Engineer: Which surface does this nanobody cover on its target, a DUF1508 domain-containing protein from Oribacterium sp. KHPX15?

The target: MGYKYFIKKGGKGYYFGLFPNNNNNQPLAISGDYTTYKEAEEAIVDLKSLMKSSTELFHISKEDTGYFLKLIENDKGIVFHRDIAFPHRYEALHCIERVYKNFDAPLKIK

The starting binder: QVQLVESGGGVVQTGDSLMLSCTVSGHERDIYMKGWFRQTPRKQREFVAAIGIFINEPIYGNSVKGRFTVSRDNAKNMVYLRMNSLKPEDTAVYFCAVPEGDPDGDDDEVEKFYWGQGTQVTVSS

Computed backbone of the complex, before any changes:
Amino acid sequence: MGYKYFIKKGGKGYYFGLFPNNNNNQPLAISGDYTTYKEAEEAIVDLKSLMKSSTELFHISKEDTGYFLKLIENDKGIVFHRDIAFPHRYEALHCIERVYKNFDAPLKIK
Amino acid sequence: QVQLVESGGGVVQTGDSLMLSCTVSGHERDIYMKGWFRQTPRKQREFVAAIGIFINEPIYGNSVKGRFTVSRDNAKNMVYLRMNSLKPEDTAVYFCAVPEGDPDGDDDEVEKFYWGQGTQVTVSS
């Protein structure tokens, strides 16, 4: 069982997520929006490079609906996050840990 | 199956310190974090602390923050709980816990854990 990056077209352009190999609907995290497919591809390469260099990139925040996780890197304009709240902080930690285990996944076209 | 063995419990006085240890073994292909819960009679298990495999920054329950420290030794598959400034309300059975594989669904809720047998900590007033 493994993971893949997959680039989707949405209403605001292209975005990518880190998905289980066996589905395209339940990503660990997703990016912000990019104007072109190529920009999304380049952002995946940059994200992998950032994550190889540091384990302190994600933040867990508490909101009214629960806990959210988010990576923001301002120099390259990279966002990688979940927009669905976790009921417990340890669930957000668990998700971040899965991202760090699997971030060096291949990009697949599906 | 994953096996968890706790040690280090005992009877101590208010204000004392205690260190708990847990060894994690078995079929642990997708263990992403290790943690501690505790349970008193007639109450549900309460989250105490957790630490990841990759991220070294731990998380704590509100009742223990600032007093307890969780740490890990990934090479030995161990997780530790150092408990300082113990109070009578810390009296409980302490369980080592790891999540069972990947969560289902979009919310990624952790609904199931592998649990140790528990170790008793008793804090006298």

Analyst: Mainly a helix running from R89 to N102, numbering each chain sequentially rather than by an antibody scheme. It presents Y90, L93 and H94, followed by the charged E97, R98 and K101, with the target's loop residue R82 nearby. All structures and outcomes here are computed predictions, plausible but unconfirmed by measurement.

Engineer: In the binder's CDR3, D102 grazes target Y3 and R98, E109 rests on target P87, and F113 on target Y90. Would D102M+E109K+F113I strengthen binding?

Analyst: No, it is predicted to weaken greatly. None of the new residues holds a contact, although binder D107 gains a backbone hydrogen bond to target R98. Losing the ring against Y90 may contribute.

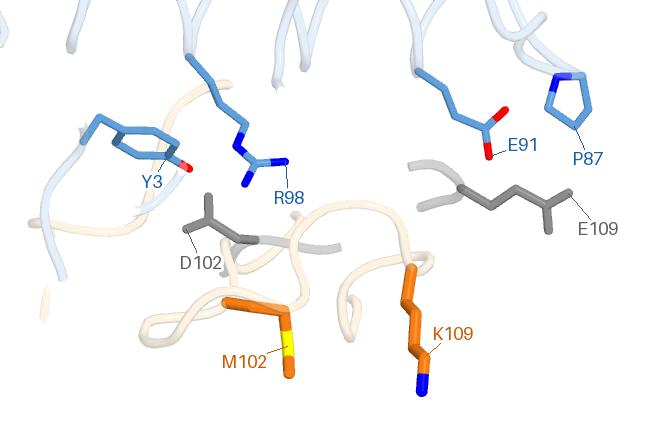
D102M and E109K near target Y3, P87, E91 and R98, with old side chains gray, new ones orange and target residues blue. Only one of the repeated predictions is pictured each time, with dashes for its possible hydrogen bonds; the description keeps to bonds found in a majority of the models.

Engineer: Back on the starting binder, CDR3's P99 lies against target H94. Does P99Q+D102A weaken or strengthen the grip?

Analyst: It weakens the predicted grip severely. No reliable binding arrangement emerges, so contacts cannot explain it. Proline restricts the backbone and may help shape this loop.

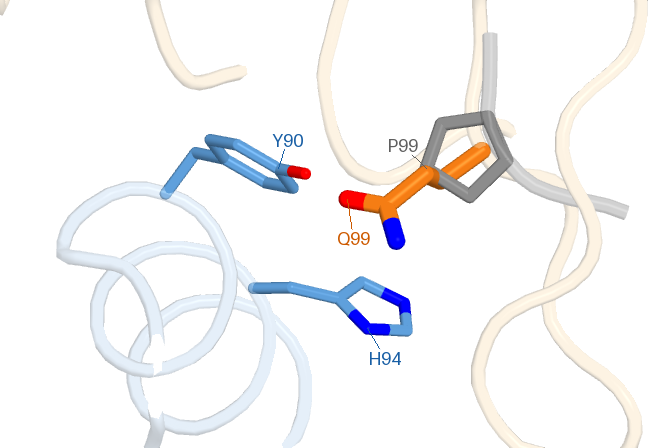
P99Q beside target Y90 and H94.

Engineer: M33 in CDR1 nestles among target Y90, L93 and H94. Judge M33D+E109Y: does binding drop?

Analyst: Yes, predicted binding drops steeply, and the binder cannot be placed with confidence. Burying a charge in that largely hydrophobic patch is probably costly, though E109Y may share the blame.

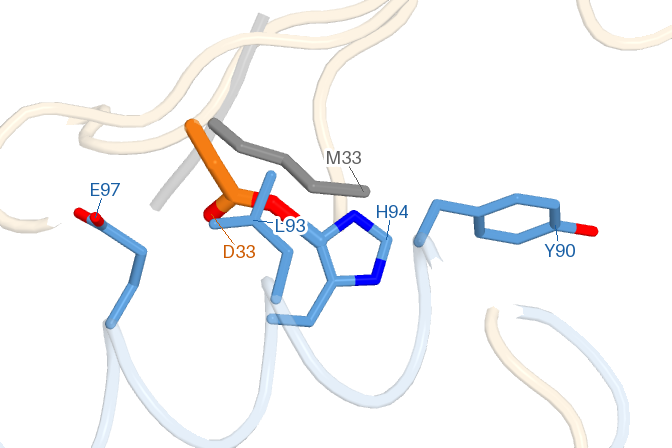
M33D among target Y90, L93, H94 and E97.

Engineer: In CDR3, G101 brushes target H94, while V110 touches target H94 and E91, with a backbone hydrogen bond to the latter. Rate M33Q+G101E+V110A.

Analyst: Very harmful, by prediction. Binder Q33 hydrogen-bonds to the backbone of target Y90 and still meets L93 and H94, but E101 only skims target R98, and A110 loses contact. Binder E111 also approaches target E91, so charge repulsion may compound the lost packing.

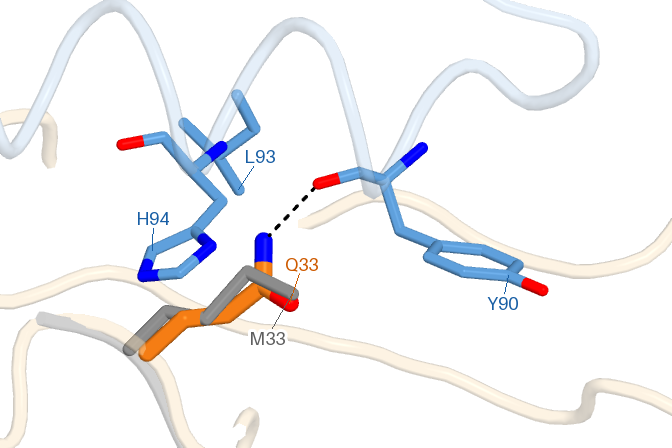
M33Q with target Y90, L93 and H94.

Engineer: CDR2's I59 sits against target R89, Y90 and L93. CDR3's D108 forms salt bridges with target R82 and R98 and touches F86. Would I59N+D108N+F113P bind more strongly?

Analyst: No, binding is expected to be much weaker, with no dependable pose. Removing a hydrophobic side chain, a charge and an aromatic ring together leaves the cause unresolved.

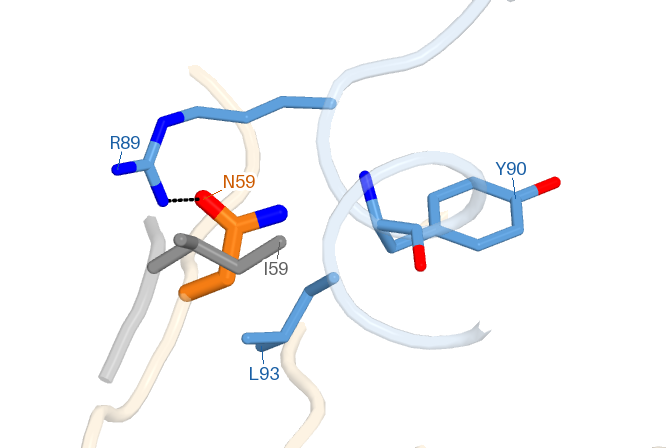
I59N beside target R89, Y90 and L93.

Engineer: CDR3's D106 has a backbone hydrogen bond to target R82. Does I59V+P99L+D106A loosen or tighten the grip?

Analyst: It loosens the modelled grip greatly. Binder V59 and L99 keep their predecessors' partners, but A106 loses contact and D108 loses its bridge to target R82, while binder E111 gains one to target R98. This suggests an unfavorable rearrangement of CDR3.

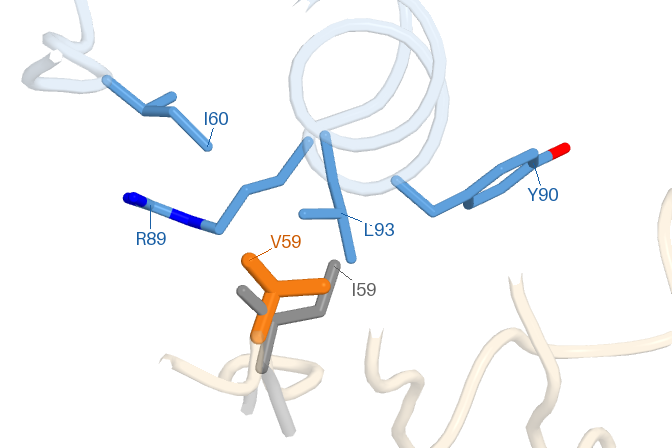
I59V with target I60, R89, Y90 and L93.

Engineer: P99I+D102E replaces the proline on target H94 and lengthens the acid near target Y3 and R98. Does binding drop?

Analyst: Yes, sharply in the prediction, and the pose is too uncertain for reading contacts. Every replacement of binder P99 accompanies a large loss, which hints that its rigidity matters, though it never changes alone.

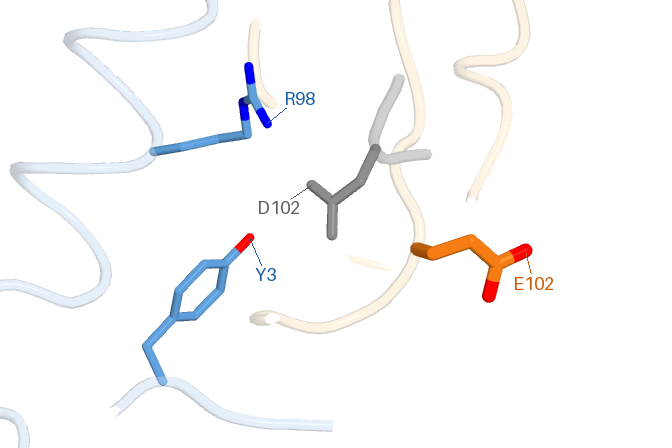
D102E near target Y3 and R98, with the variant laid onto the earlier design's pose.

Engineer: G52 in CDR2 lightly touches target L93 and E97. Rate G52S+F113I, which also replaces the ring on target Y90.

Analyst: Most likely very harmful, with no trustworthy placement predicted. Serine may crowd the helix, or isoleucine may be a poor substitute for the ring.

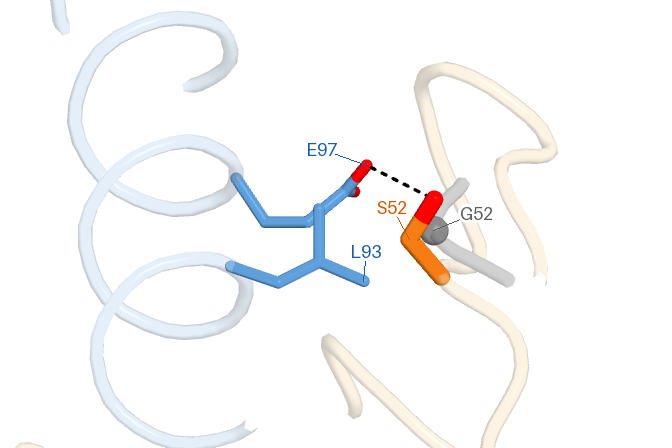
G52S facing target L93 and E97.

Engineer: CDR2's F54 and I55 both make backbone hydrogen bonds to target E97 and lie against it and Y100. F54 also reaches target K101, and I55 target I96. Would F54I+I55T+D108P strengthen binding?

Analyst: Yes, predicted binding strengthens, and this becomes the best design so far. Both backbone bonds survive, binder I54 rests on target Y100 and K101, and binder T55 adds a side-chain hydrogen bond to E97. Binder E57 now meets target L93. P108 only grazes target R82 and F86, so D108's salt bridges are dispensable in this combination. Threonine's hydroxyl plausibly suits the E97 carboxylate, but no substitution earns the credit alone.

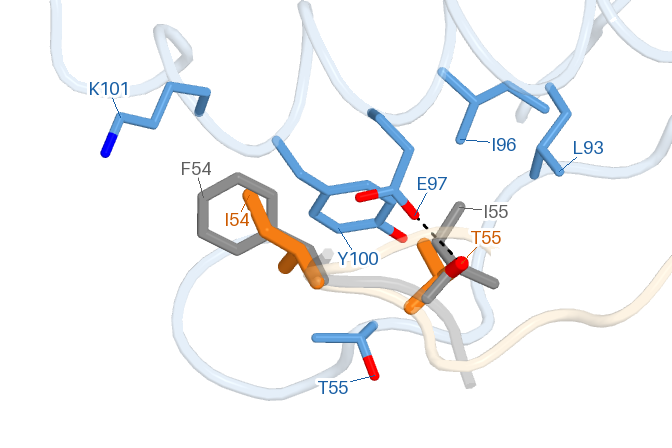
I55T and F54I with target T55, L93, I96, E97, Y100 and K101.

Engineer: On that design, CDR1's Y32 lies along target H94, E97, R98 and K101, and CDR2's I51 skims target L93. Does Y32F+M33F+I51F weaken or strengthen the grip?

Analyst: It weakens the predicted grip. Binder F32 loses target H94, F33 loses target Y90, and F51 has no lasting contact, though binder E109 gains a bridge to target R82. Flexible methionine may fit its patch better than a rigid ring.

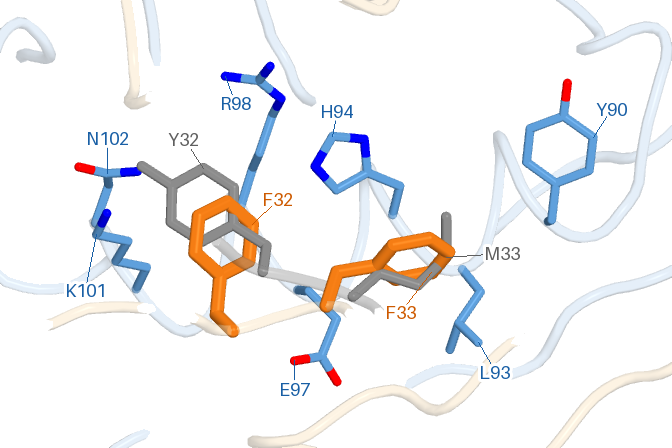
Y32F and M33F with target Y90, L93, H94, E97, R98, K101 and N102.

Engineer: Binder T55 bonds to target E97, while CDR3's E111 touches target E91 and hydrogen-bonds to H94. Judge T55Y+E111Q: does binding fall?

Analyst: Yes, computed binding falls. Binder Q111 keeps both partners, and Y55 spreads over target F58, L93, I96 and Y100. However, the side-chain bond to target E97 disappears, and binder E57 leaves L93. The added bulk apparently fails to repay those losses.

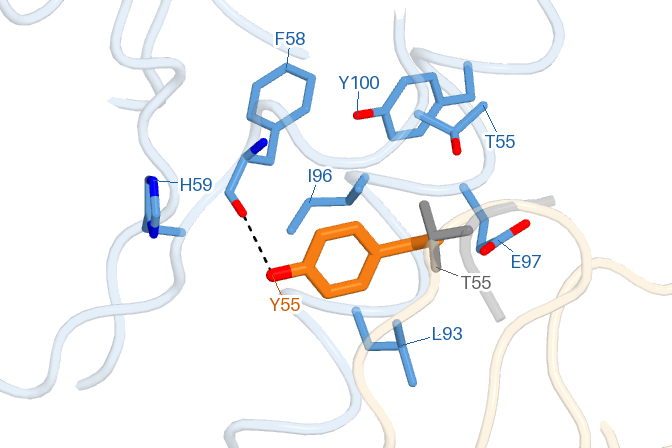
T55Y with target T55, F58, H59, L93, I96, E97 and Y100.

Engineer: Rate G52F+E111K, which replaces the glycine near target L93 and E97 and the acid bonded to target H94.

Analyst: Harmful, according to the prediction. Binder F52 presses on target L93, H94 and E97, K111 loses contact, and the pose shifts. Binder Y32 leaves target R98 and K101, and M33 leaves target Y90. The new ring may act as a wedge.

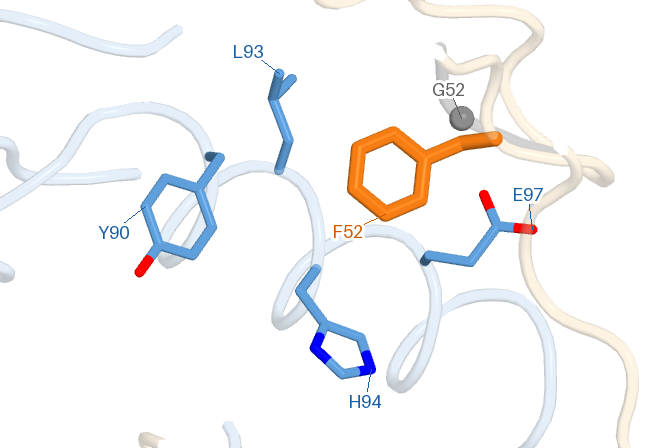
G52F against target Y90, L93, H94 and E97.

Engineer: CDR1's D30 has no stable target contact, and CDR3's E109 now just brushes target E91. Would D30N+E109D bind more strongly?

Analyst: Yes, it is predicted to, and it becomes the best design so far. Binder N30 still has no steady partner, but D109 forms a salt bridge with target R82. Binder E100 and G101 gain backbone hydrogen bonds to target R98, and D102 bonds to target N102, while Y32 leaves target H94. The shorter acid may help seat CDR3, although D30N could contribute indirectly.

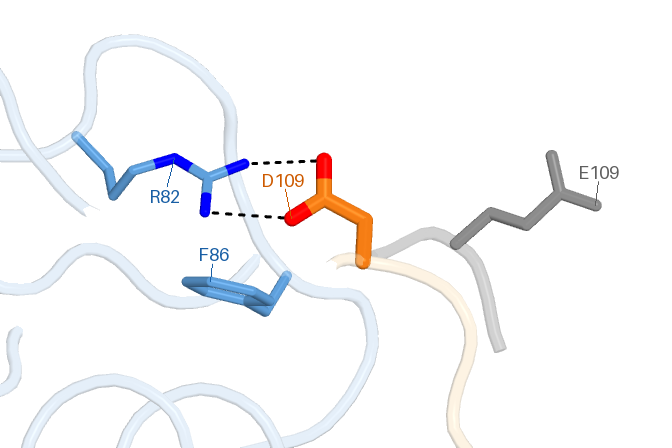
E109D near target R82 and F86, with the old binder laid onto the new pose.

Engineer: In that design's CDR3, D107 hydrogen-bonds to target Q26, D109 pairs with target R82, and F113 still meets target Y90. Does D107E+D109W+F113V loosen or tighten the grip?

Analyst: It loosens the predicted grip drastically. Binder W109 trades the salt bridge for packing against target E91, while E107 and V113 lose contact. The bonds from binder E100 and G101 to target R98 also vanish, suggesting that the loop's contacts depend on one another.

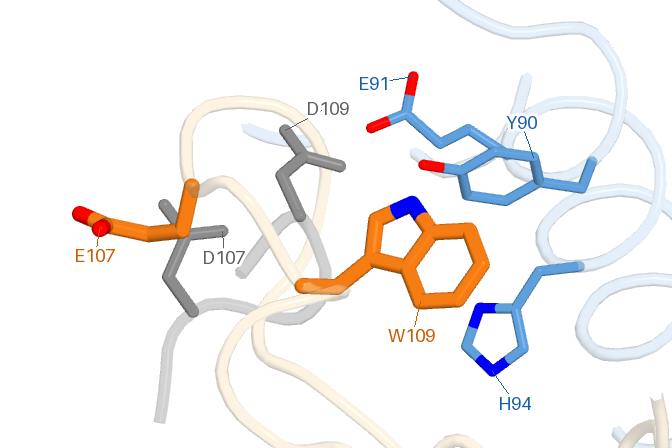
D109W and D107E with target Y90, E91 and H94, the old binder laid onto the new pose.

Engineer: Binder Y32 lies on target E97, R98 and K101, while binder E111 bonds to target H94 and forms a salt bridge with R98. Judge Y32L+E111A: does binding drop?

Analyst: No, predicted binding holds about steady, and neither substitution is carried forward. Binder L32 keeps the same partners, while A111 has none. Binder N30 gains a hydrogen bond to target K101, perhaps offsetting CDR3 losses that include the bond from D102 to target N102.

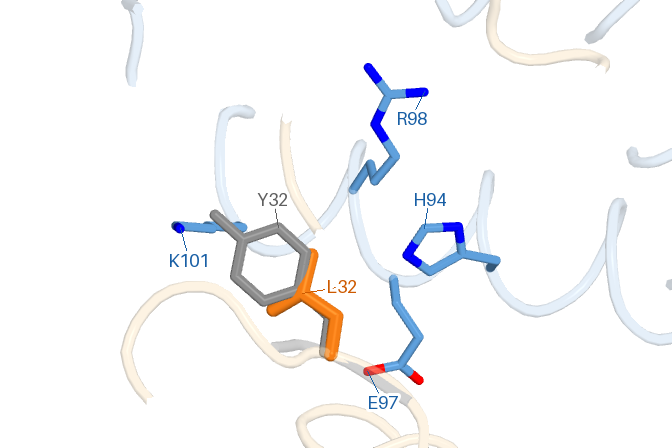
Y32L beside target H94, E97, R98 and K101.

Engineer: Next to binder G52, I53 makes a backbone hydrogen bond to target E97, and CDR3's E100 makes one to target R98. Rate G52F+I53H+E100S.

Analyst: Very harmful to modelled binding. Binder H53 keeps its bond, but F52 presses into target Y90, L93, H94 and E97, and the pose shifts again. Binder M33 loses target L93, while S100 and G101 lack the bonds to R98. There seems to be little room at position 52.

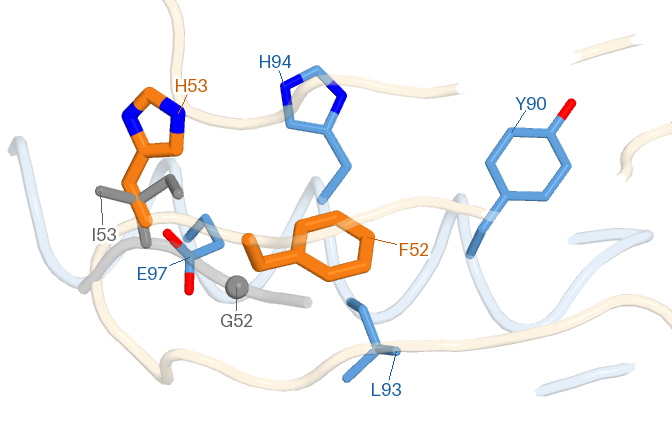
G52F and I53H with target Y90, L93, H94 and E97.

Engineer: Binder E100 and G101 both have backbone bonds to target R98. Would E100A+G101R strengthen binding?

Analyst: No, it is expected to weaken. Neither new residue holds a contact, and binder D102 loses its packing on target Y3 and its bond to N102. Replacing glycine may reshape the loop, and added positive charge may sit poorly near R98.

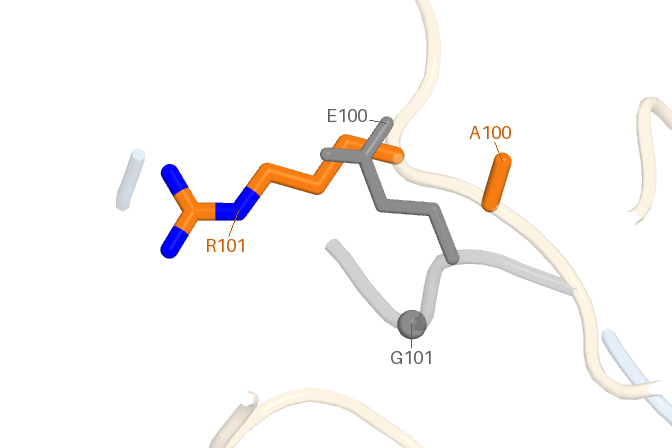
G101R and E100A, with the old binder laid onto the new pose and no target residue close enough to draw.

Engineer: Which design is best overall?

Analyst: The one carrying D30N+F54I+I55T+D108P+E109D. It is predicted to bind far better than the start, with a confidently modelled interface in which binder P108 now lies against target P20, Q26 and L28.

Its sequence: QVQLVESGGGVVQTGDSLMLSCTVSGHERNIYMKGWFRQTPRKQREFVAAIGIITNEPIYGNSVKGRFTVSRDNAKNMVYLRMNSLKPEDTAVYFCAVPEGDPDGDDPDVEKFYWGQGTQVTVSS

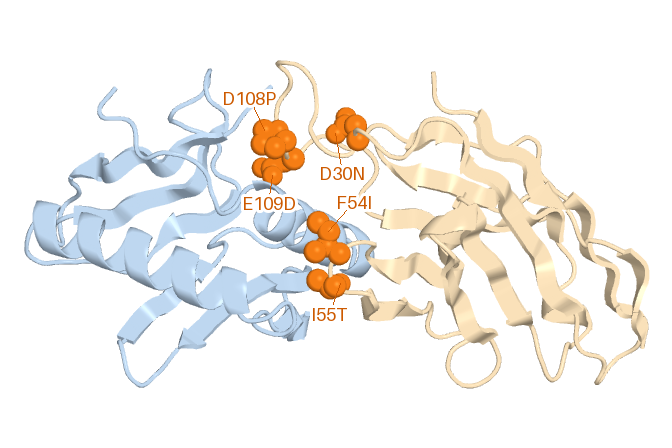
The whole final complex, target pale blue and binder pale orange, with side chains that differ from the start as orange spheres.

Engineer: What does this target want from a binder?

Analyst: The predictions favor hydrophobic cover over target Y90, L93 and H94, supplied by the binder's flexible M33, branched I59, rigid P99, and the rings of F113 and framework F37 and F47. At target E97, they favor a close-fitting CDR2, with glycine at 52, backbone bonds from 53 to 55, and isoleucine at 54 paired with a small hydroxyl side chain at 55. In CDR3, they favor a short acid at 109 for target R82, and E100, G101 and P108 making backbone bonds to target R98. Binder positions 32 and 111 appear more tolerant, accepting leucine and alanine together.

Because the substitutions come in groups, each preference is an inference. With that limit, the predictions favor avoiding bulk at binder 52 and 55, polar or aromatic replacements for M33, positive charges in CDR3, and the loss of P99 or the F113 ring.